Substitutions in a nanobody designed against ClpS

The target was the ATP-dependent Clp protease adapter protein ClpS from Campylobacterota.

Target sequence: MSNEIEIELNEDLEVEEPKKYNVFLLNDDYSTMDFVIDVLVKVFRKTNSEAETIMLNIHNNGKGLCGVYSFEIASTKVAQVKTMSREKGFPLKAVMEEE

Starting nanobody, numbered sequentially along the chain: QVQLVESGGGLVRTGGSLRLSCAASGSNAGIFIVKWYRQAPGLQREWIATILFLGTPKYASSVEGRFTGSRENEETVYLYLNNLEPEDTAVYYCEVEIWGRKESYWGQGTQVTVSS

In silico complex, binder last:
């Protein structure tokens, strides 16, 4: 019993449970379907079936959930989308928000 | 502004084949979803196929196995009509949803006539 209590107290002092972040792609009027697919496959590692579902959500609802990640990975994904979009001349955006 | 053009209809004998085309033009718009319909004189418009950008096409039971949808590119979708029968005679329409837009767009139709 005492060792478990000490472990719990140490965990309270050291680490909160890691927060997770949703990463969404946002609809816009200019990004092509082929570019959005390219992003979903290359950045988010989606299959075609998964990409279709996400694209239906972007199309119907204005945004599509692409994944749930730690802060560091989510930030990297958002930056990768920004870089790809800039390179290809599209305004496609990713945003992250706490789960 | 987006405009749709169906083409590829015509007169064909029973057992023949046609390729219909649904093409978008005008704006920087990609066809996300295509639904094909047909309407014979005096009858209600009938859904016959749905073609998604990435997914497997779906077909009405009346045409499944004979009709095949495919995409050429973001602006053009085909419907292949095989083993045609006189009962397939109709005006064929495509209805499309353009990527990122809410409204649907319709073409004016293309006539398919199958002779005995």
């Amino acid at each position: 019993m005492s060792n478990e209590i000490e472990i719990e107290l140490n965990e309270d002092l050291e680490v909160e449970e890691p927060k997770k972040y949703n990463v969404f792609l946002l609809n816009d009027d200019y990004s092509t379907m082929d570019f959005v697919i390219d992003v979903l496959v290359k950045v988010f590692r989606k299959t075609n079936s998964e990409a279709e579902t996400i694209m239906l959500n972007i199309h119907n609802n204005g945004k599509g959930l692409c994944g749930v990640y730690s802060f560091e990975i989510a930030s990297t994904k958002v930056a990768q989308v920004k870089t790809m979009s800039r390179e290809k001349g599209f305004p496609l955006k990713a945003v992250m928000e706490e789960e | 502004q987006v405009q749709l053009v169906e083409s590829g209809g015509g007169l064909v004998r029973t057992g023949g084949s046609l390729r219909l085309s649904c093409a978008a033009s005008g704006s920087n718009a990609g066809i996300f979803i295509v639904k094909w319909y047909r309407q014979a004189p005096g009858l209600q418009r009938e859904w016959i196929a749905t073609i998604l950008f990435l997914g497997t096409p779906k077909y009405a039971s009346s045409v499944e196995g004979r009709f095949t949808g495919s995409r050429e590119n973001e602006e053009t979708v085909y419907l292949y009509l095989n083993n045609l029968e006189p009962e397939d005679t109709a005006v064929y329409y495509c209805e499309v949803e353009i990527w990122g837009r809410k409204e649907s767009y319709w073409g004016q139709g293309t006539q398919v006539t199958v002779s005995s």

All structures and outcomes below were computed by a prediction model rather than measured, and real binding may differ.

In step 1, the nanobody substitutions I31K+G55D ranked lower than the starting design, which remained the baseline. In CDR1, I31 had only grazed target M33, whereas K31 hydrogen-bonded to the backbone of target D29. In CDR2, D55 lost the backbone hydrogen bond that glycine had made to target E52. The nanobody shifted, and its F32 came off target M33, M55 and L56, a hydrophobic loss that probably outweighed the new contacts.

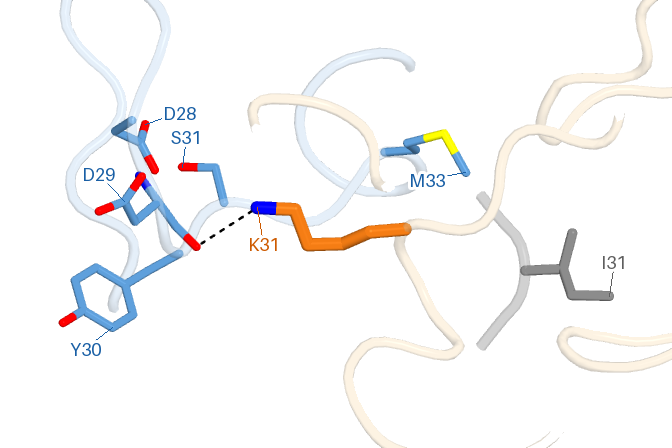
I31K near target D29 and M33, with the old binder laid onto the new pose (old side chain gray, new one orange, target residues blue). Only one of the repeated predictions is pictured each time, with dashes for its possible hydrogen bonds; a bond that most other predictions lack is treated as absent in the text.

Step 2, F53R+T56G+R101K, ranked higher and became the baseline. In CDR2, R53 kept the phenylalanine's packing against target M33 and I37 and added a salt bridge to target D34. Arginine plausibly suited this site because its aliphatic stem can cover hydrophobic residues while its charged tip reaches an adjacent acid. Binder L54 also gained a backbone hydrogen bond to target E52, while positions 56 and 101 made little or no contact before or after.

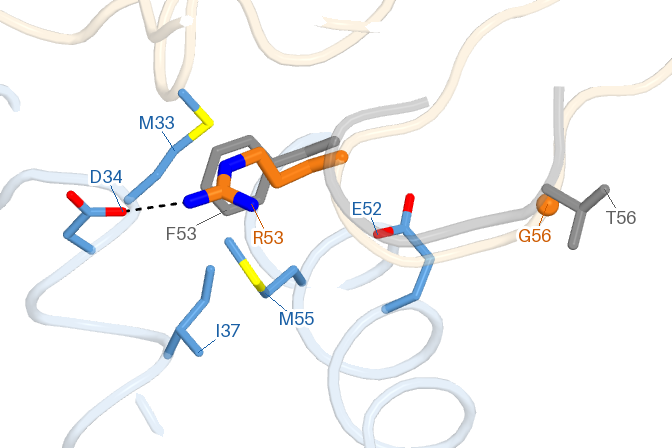
F53R+T56G, with target M33, D34 and I37.

With L52I+L54Y+G100A, step 3 was expected to be a much weaker binder. Binder L54 had rested against target I37, N48, A51 and E52. The larger tyrosine instead met target M33, I37, M55 and D34, and may have competed with binder R53, which lost its packing on target I37. I52 scarcely reached target E52, while A100 in CDR3 preserved the backbone hydrogen bonds to target N27 and H59.

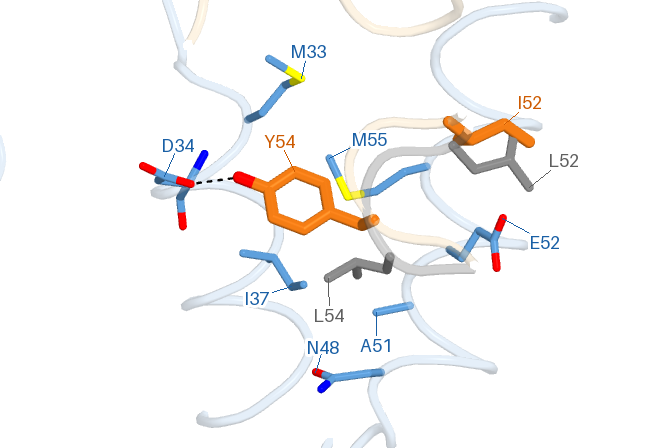
L52I+L54Y, with target M33, D34, I37, N48 and E52.

Step 4 introduced G55E+I98T, which ranked higher and was carried forward. Glycine 55 had only brushed target E52, but E55 packed against target S49 and E52, hydrogen-bonded to the serine, and bonded through its backbone to target E52. These gains apparently outweighed the closeness of the two negative charges. Position 98 stayed marginal, and elsewhere binder R53 gained a backbone bond to target E52 as G100 lost its bond to target H59.

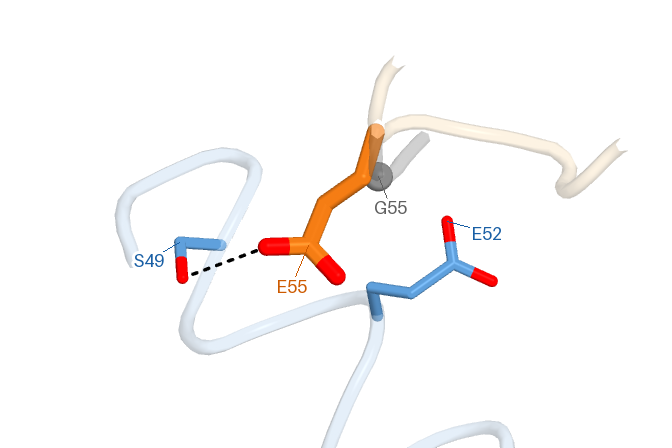
G55E beside target S49 and E52.

F32W+G100R, in step 5, ranked far lower. W32 retained the phenylalanine's contacts with target M33, M55, L56 and H59 and added a hydrogen bond to target E52. R100 exchanged the glycine's backbone bond to target N27 for contacts with target D29 and Y30, and binder E97 lost its hydrogen bond to target H59. The added bulk may have disturbed the existing fit, though neither substitution was tested alone.

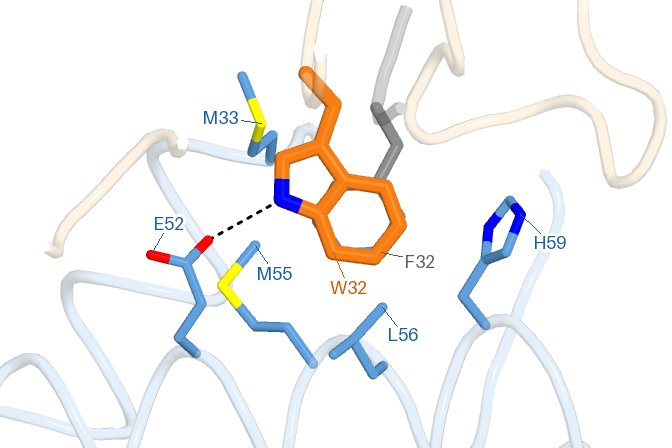
F32W among target M33, E52, M55, L56 and H59.

Step 6, F32I+L54I, left the ranking essentially unchanged, and the baseline was kept. I32 reached the same target residues as phenylalanine, suggesting that an aromatic ring was not essential there. The β-branched I54 held target N48 and E52 but no longer covered target I37 and A51. New contacts, including a bond between the backbones of binder A29 and target M33, may have compensated.

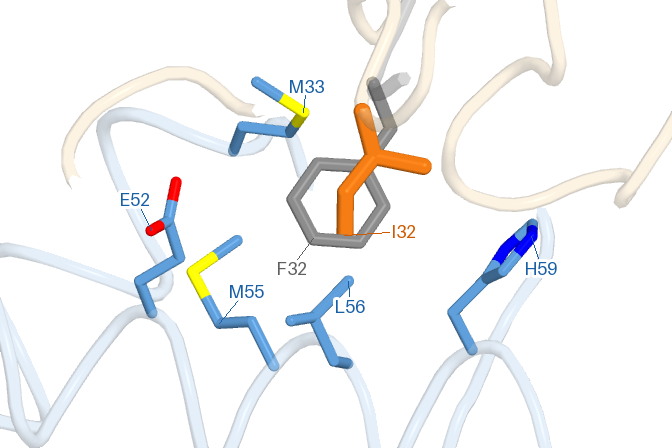
F32I among target M33, M55, L56 and H59.

In step 7, G100Y+K101A was expected to be a weaker binder. Y100 lay against target D29 and Y30 and bonded to the backbone of target S31, but the bond to target N27 disappeared. A101 traded the lysine's packing on target D29 for a backbone bond to target H59. As in step 5, a large side chain against this target loop seemed a poor replacement for the close backbone approach that glycine allows.

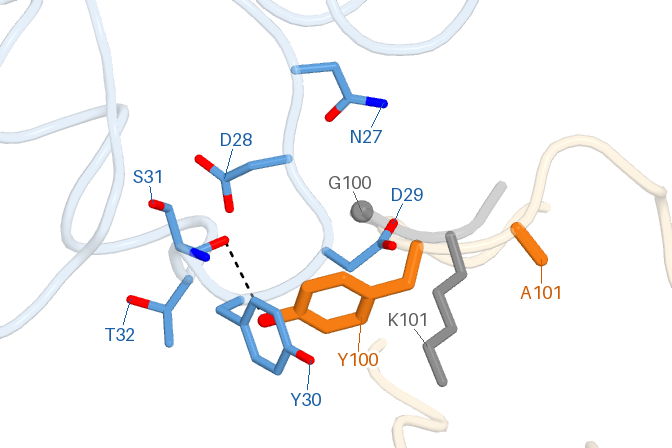
G100Y+K101A beside target residues N27 to T32.

The L52R+T98L design of step 8 ranked about level with the baseline and was not adopted. R52 packed against target E52 as leucine had, without forming a salt bridge, and position 98 still only skimmed target H59. Binder K101 gained a salt bridge to target D29, perhaps offset by losses that included the backbone bond from R53 to target E52.

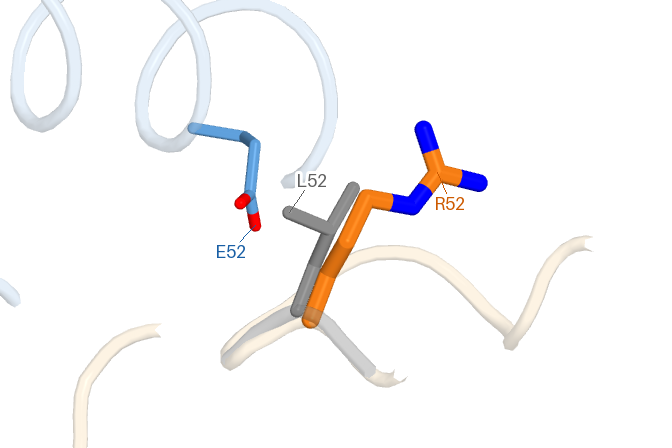
L52R beside target E52.

Step 9, I31L+K102S, made no appreciable difference, so the baseline stood. Leucine at 31 was as peripheral to target M33 as isoleucine had been. S102 gave up the lysine's packing on target H59 and its bond to the backbone of target N60, while binder G100 regained its bond to target H59. The lysine's contacts therefore appeared replaceable.

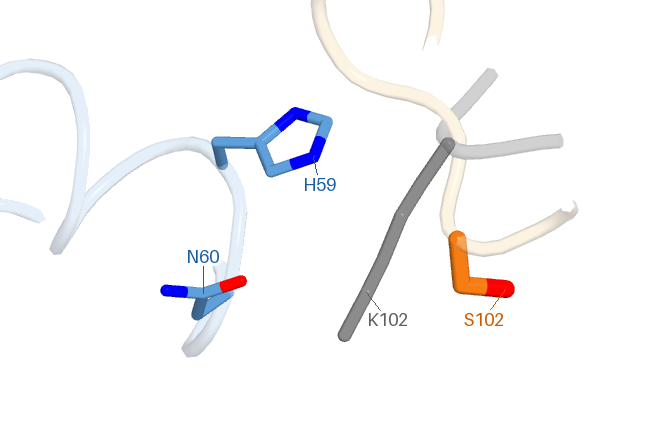
K102S near target H59 and N60.

A29K+E55K+K102S, in step 10, ranked about the same and was set aside. K29 packed against target D29, which alanine had hardly reached, and S102 again shed the lysine's contacts. K55 lost the hydrogen bond to target S49 but kept the packing on target S49 and E52 and the backbone bond to the latter. Tolerance of this charge reversal suggested that a long side chain mattered more than charge at position 55.

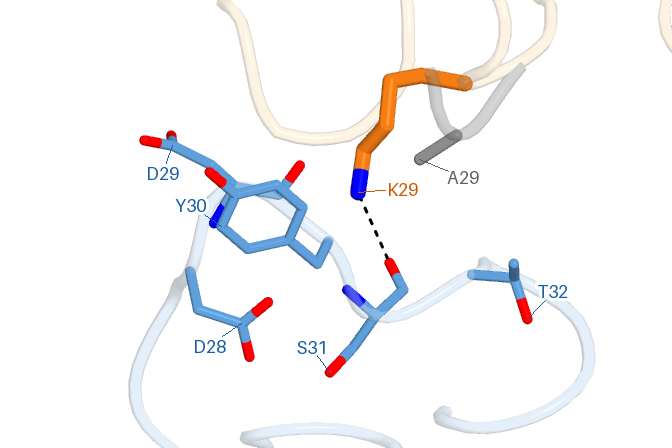
A29K beside target residues D28 to T32.

Step 11 combined G30Y+L52D and ranked far lower. Y30 added packing on target T32 where glycine had contributed little, but D52 lost the leucine's contact with target E52, plausibly through repulsion between the acids. The neighboring CDR2 contacts were rearranged: R53 switched its salt bridge from target D34 to target E52, and L54 reached target T53 and L56.

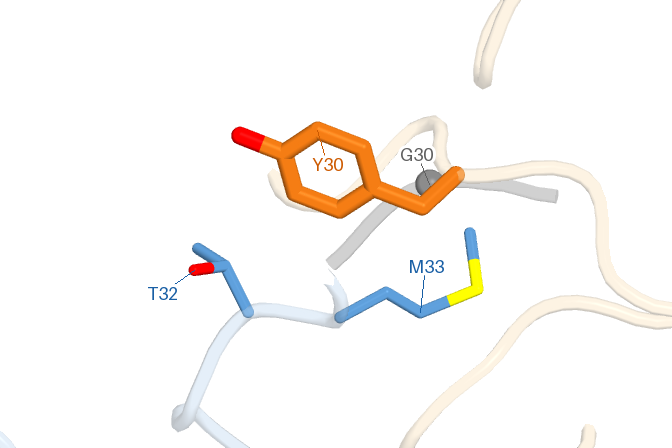
G30Y near target T32 and M33.

In step 12, L52K+L54I+G100Y was expected to be a much weaker binder. K52 no longer held target E52, and I54 left target I37, N48 and A51 to lie against target E52 and L56. Y100 again met target D29 and Y30 in place of the bond to target N27, and binder E55 lost its bond to target S49. With both CDR2 and CDR3 disturbed, the decline could not be assigned to one substitution.

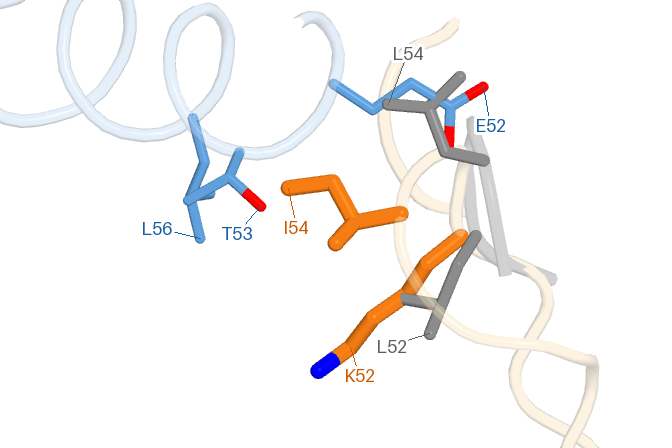
L52K+L54I near target E52, T53 and L56, with the old binder laid onto the new pose.

Step 13, T98I+K101R, restored two starting residues and ranked on a par with the baseline, which was retained. Position 98 remained at the fringe of target H59. R101 lost the lysine's packing on target D29, while binder G100 recovered its bond to target H59. This result pointed to the CDR2 substitutions as the likelier sources of the gains in steps 2 and 4.

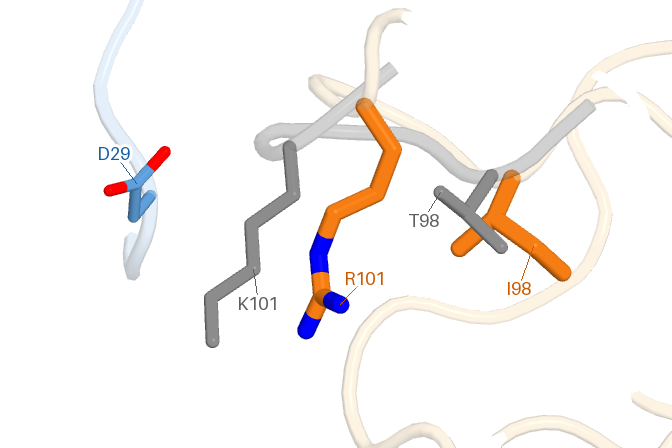
T98I+K101R, with target D29.

For F32M+G100D, in step 14, the ranking was far lower. M32 stayed on target M33, L56 and H59 but lost target M55. D100 forfeited the bond to target N27 and found no stable partner, and binder K101 came away from target D29. An aspartate may have been especially ill suited to a target loop already carrying D28 and D29.

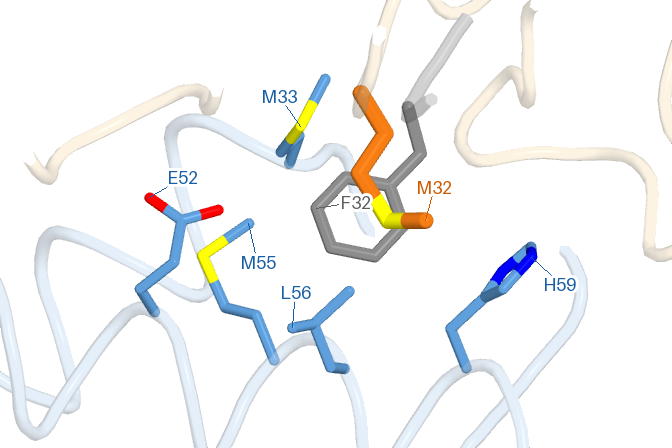
F32M among target M33, M55, L56 and H59.

Step 15, A29S+L52R+R53F, ranked far lower than the baseline. Position 29 remained marginal, and R52 packed against target E52 as it had in the neutral step 8. F53 covered target M33, I37 and M55 but could not form the arginine's salt bridge to target D34. That loss was the likeliest cause, despite the broader hydrophobic contact.

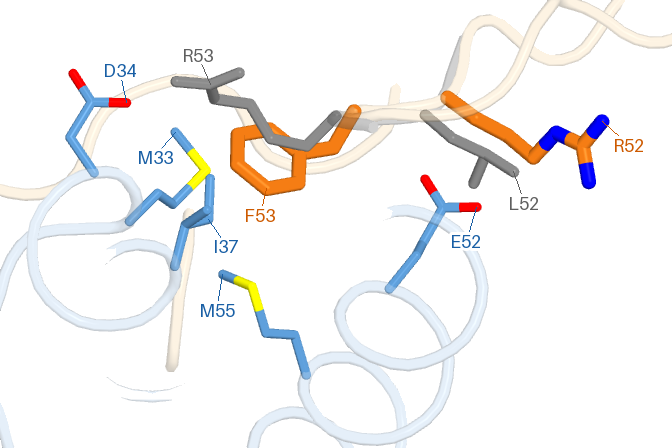
L52R+R53F, with target M33, D34, I37, E52 and M55.

With I31F+S104T, step 16 was expected to be a stronger binder and became the baseline. F31, like the isoleucine before it, only grazed target M33, and position 104 in CDR3 had no persistent target contact with either residue. Binder K102 lost its bond to the backbone of target N60. The contacts did not explain the improvement.

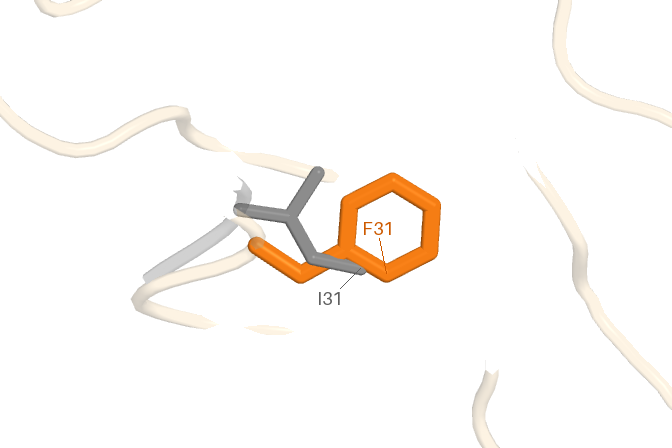
I31F, with no target residue close enough to be drawn.

In step 17, E97H+G100K+K101H ranked far lower. H97 lost the glutamate's hydrogen bond to target H59, while H101 packed against target D29 as lysine had. K100 lost the backbone bond to target N27 and made only glancing contact with target D29 to T32. A positive charge beside this acidic loop thus did not appear to make up for the missing hydrogen bonds.

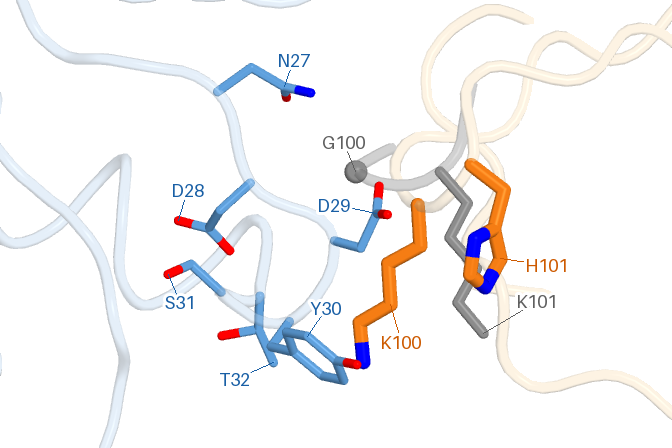
G100K+K101H beside target residues N27 to T32.

Step 18, R53F+T98I+K101R, was expected to be a much weaker binder. F53 preserved the packing on target M33 and I37 and the backbone bond to target E52, but the salt bridge to target D34 was gone. I98 stayed marginal, and R101 loosened from target D29. Because T98I+K101R had been neutral on the earlier baseline in step 13, the drop most likely reflected the loss of R53 and its salt bridge.

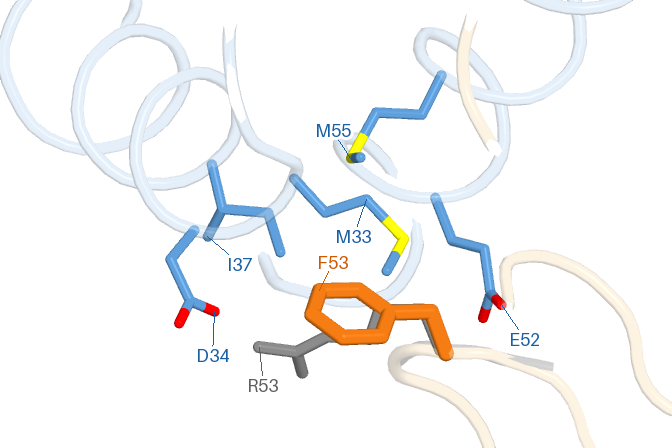
R53F, with target M33, D34, I37 and E52.

The best design was that of step 16, which carried I31F+F53R+G55E+T56G+I98T+R101K+S104T. It ranked far higher than the starting nanobody, and its interface was predicted with confidence.

Final sequence: QVQLVESGGGLVRTGGSLRLSCAASGSNAGFFIVKWYRQAPGLQREWIATILRLEGPKYASSVEGRFTGSRENEETVYLYLNNLEPEDTAVYYCEVETWGKKETYWGQGTQVTVSS

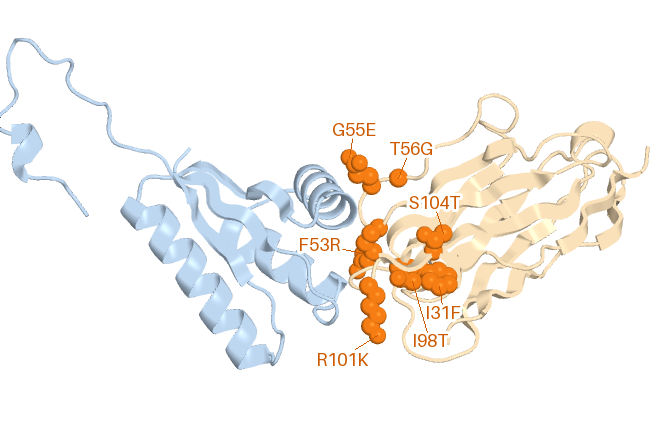
The final complex, with the target in pale blue, the binder in pale orange and the side chains that differ from the start as orange spheres.

Overall, the predictions favored a binder that covered the hydrophobic surface of the ClpS helices and made polar contacts around it. Binder F32 lay on target M33, M55, L56 and H59, and isoleucine appeared tolerable in its place. Binder W99, which was never varied, covered target T32, M33, V36, M55, I58 and H59. The best-supported preference was for arginine at binder position 53, joining packing on target M33 and I37 to a salt bridge with target D34. Around it, the favored designs had a side chain at 52 that stayed against target E52, leucine at 54, and a long side chain at 55 reaching target S49. In CDR3, they kept E97 bonded to target H59 and the G100 backbone bonded to target N27. I31F+S104T was also favored, for no evident structural reason.

The predictions argued against returning binder position 53 to phenylalanine and, less directly, against aspartate at 52 or 55 and tyrosine at 54. Every design that replaced G100 ranked lower, whether the new residue was small, aromatic, acidic or basic. Each also carried other substitutions, but the consistent pattern favored keeping glycine there.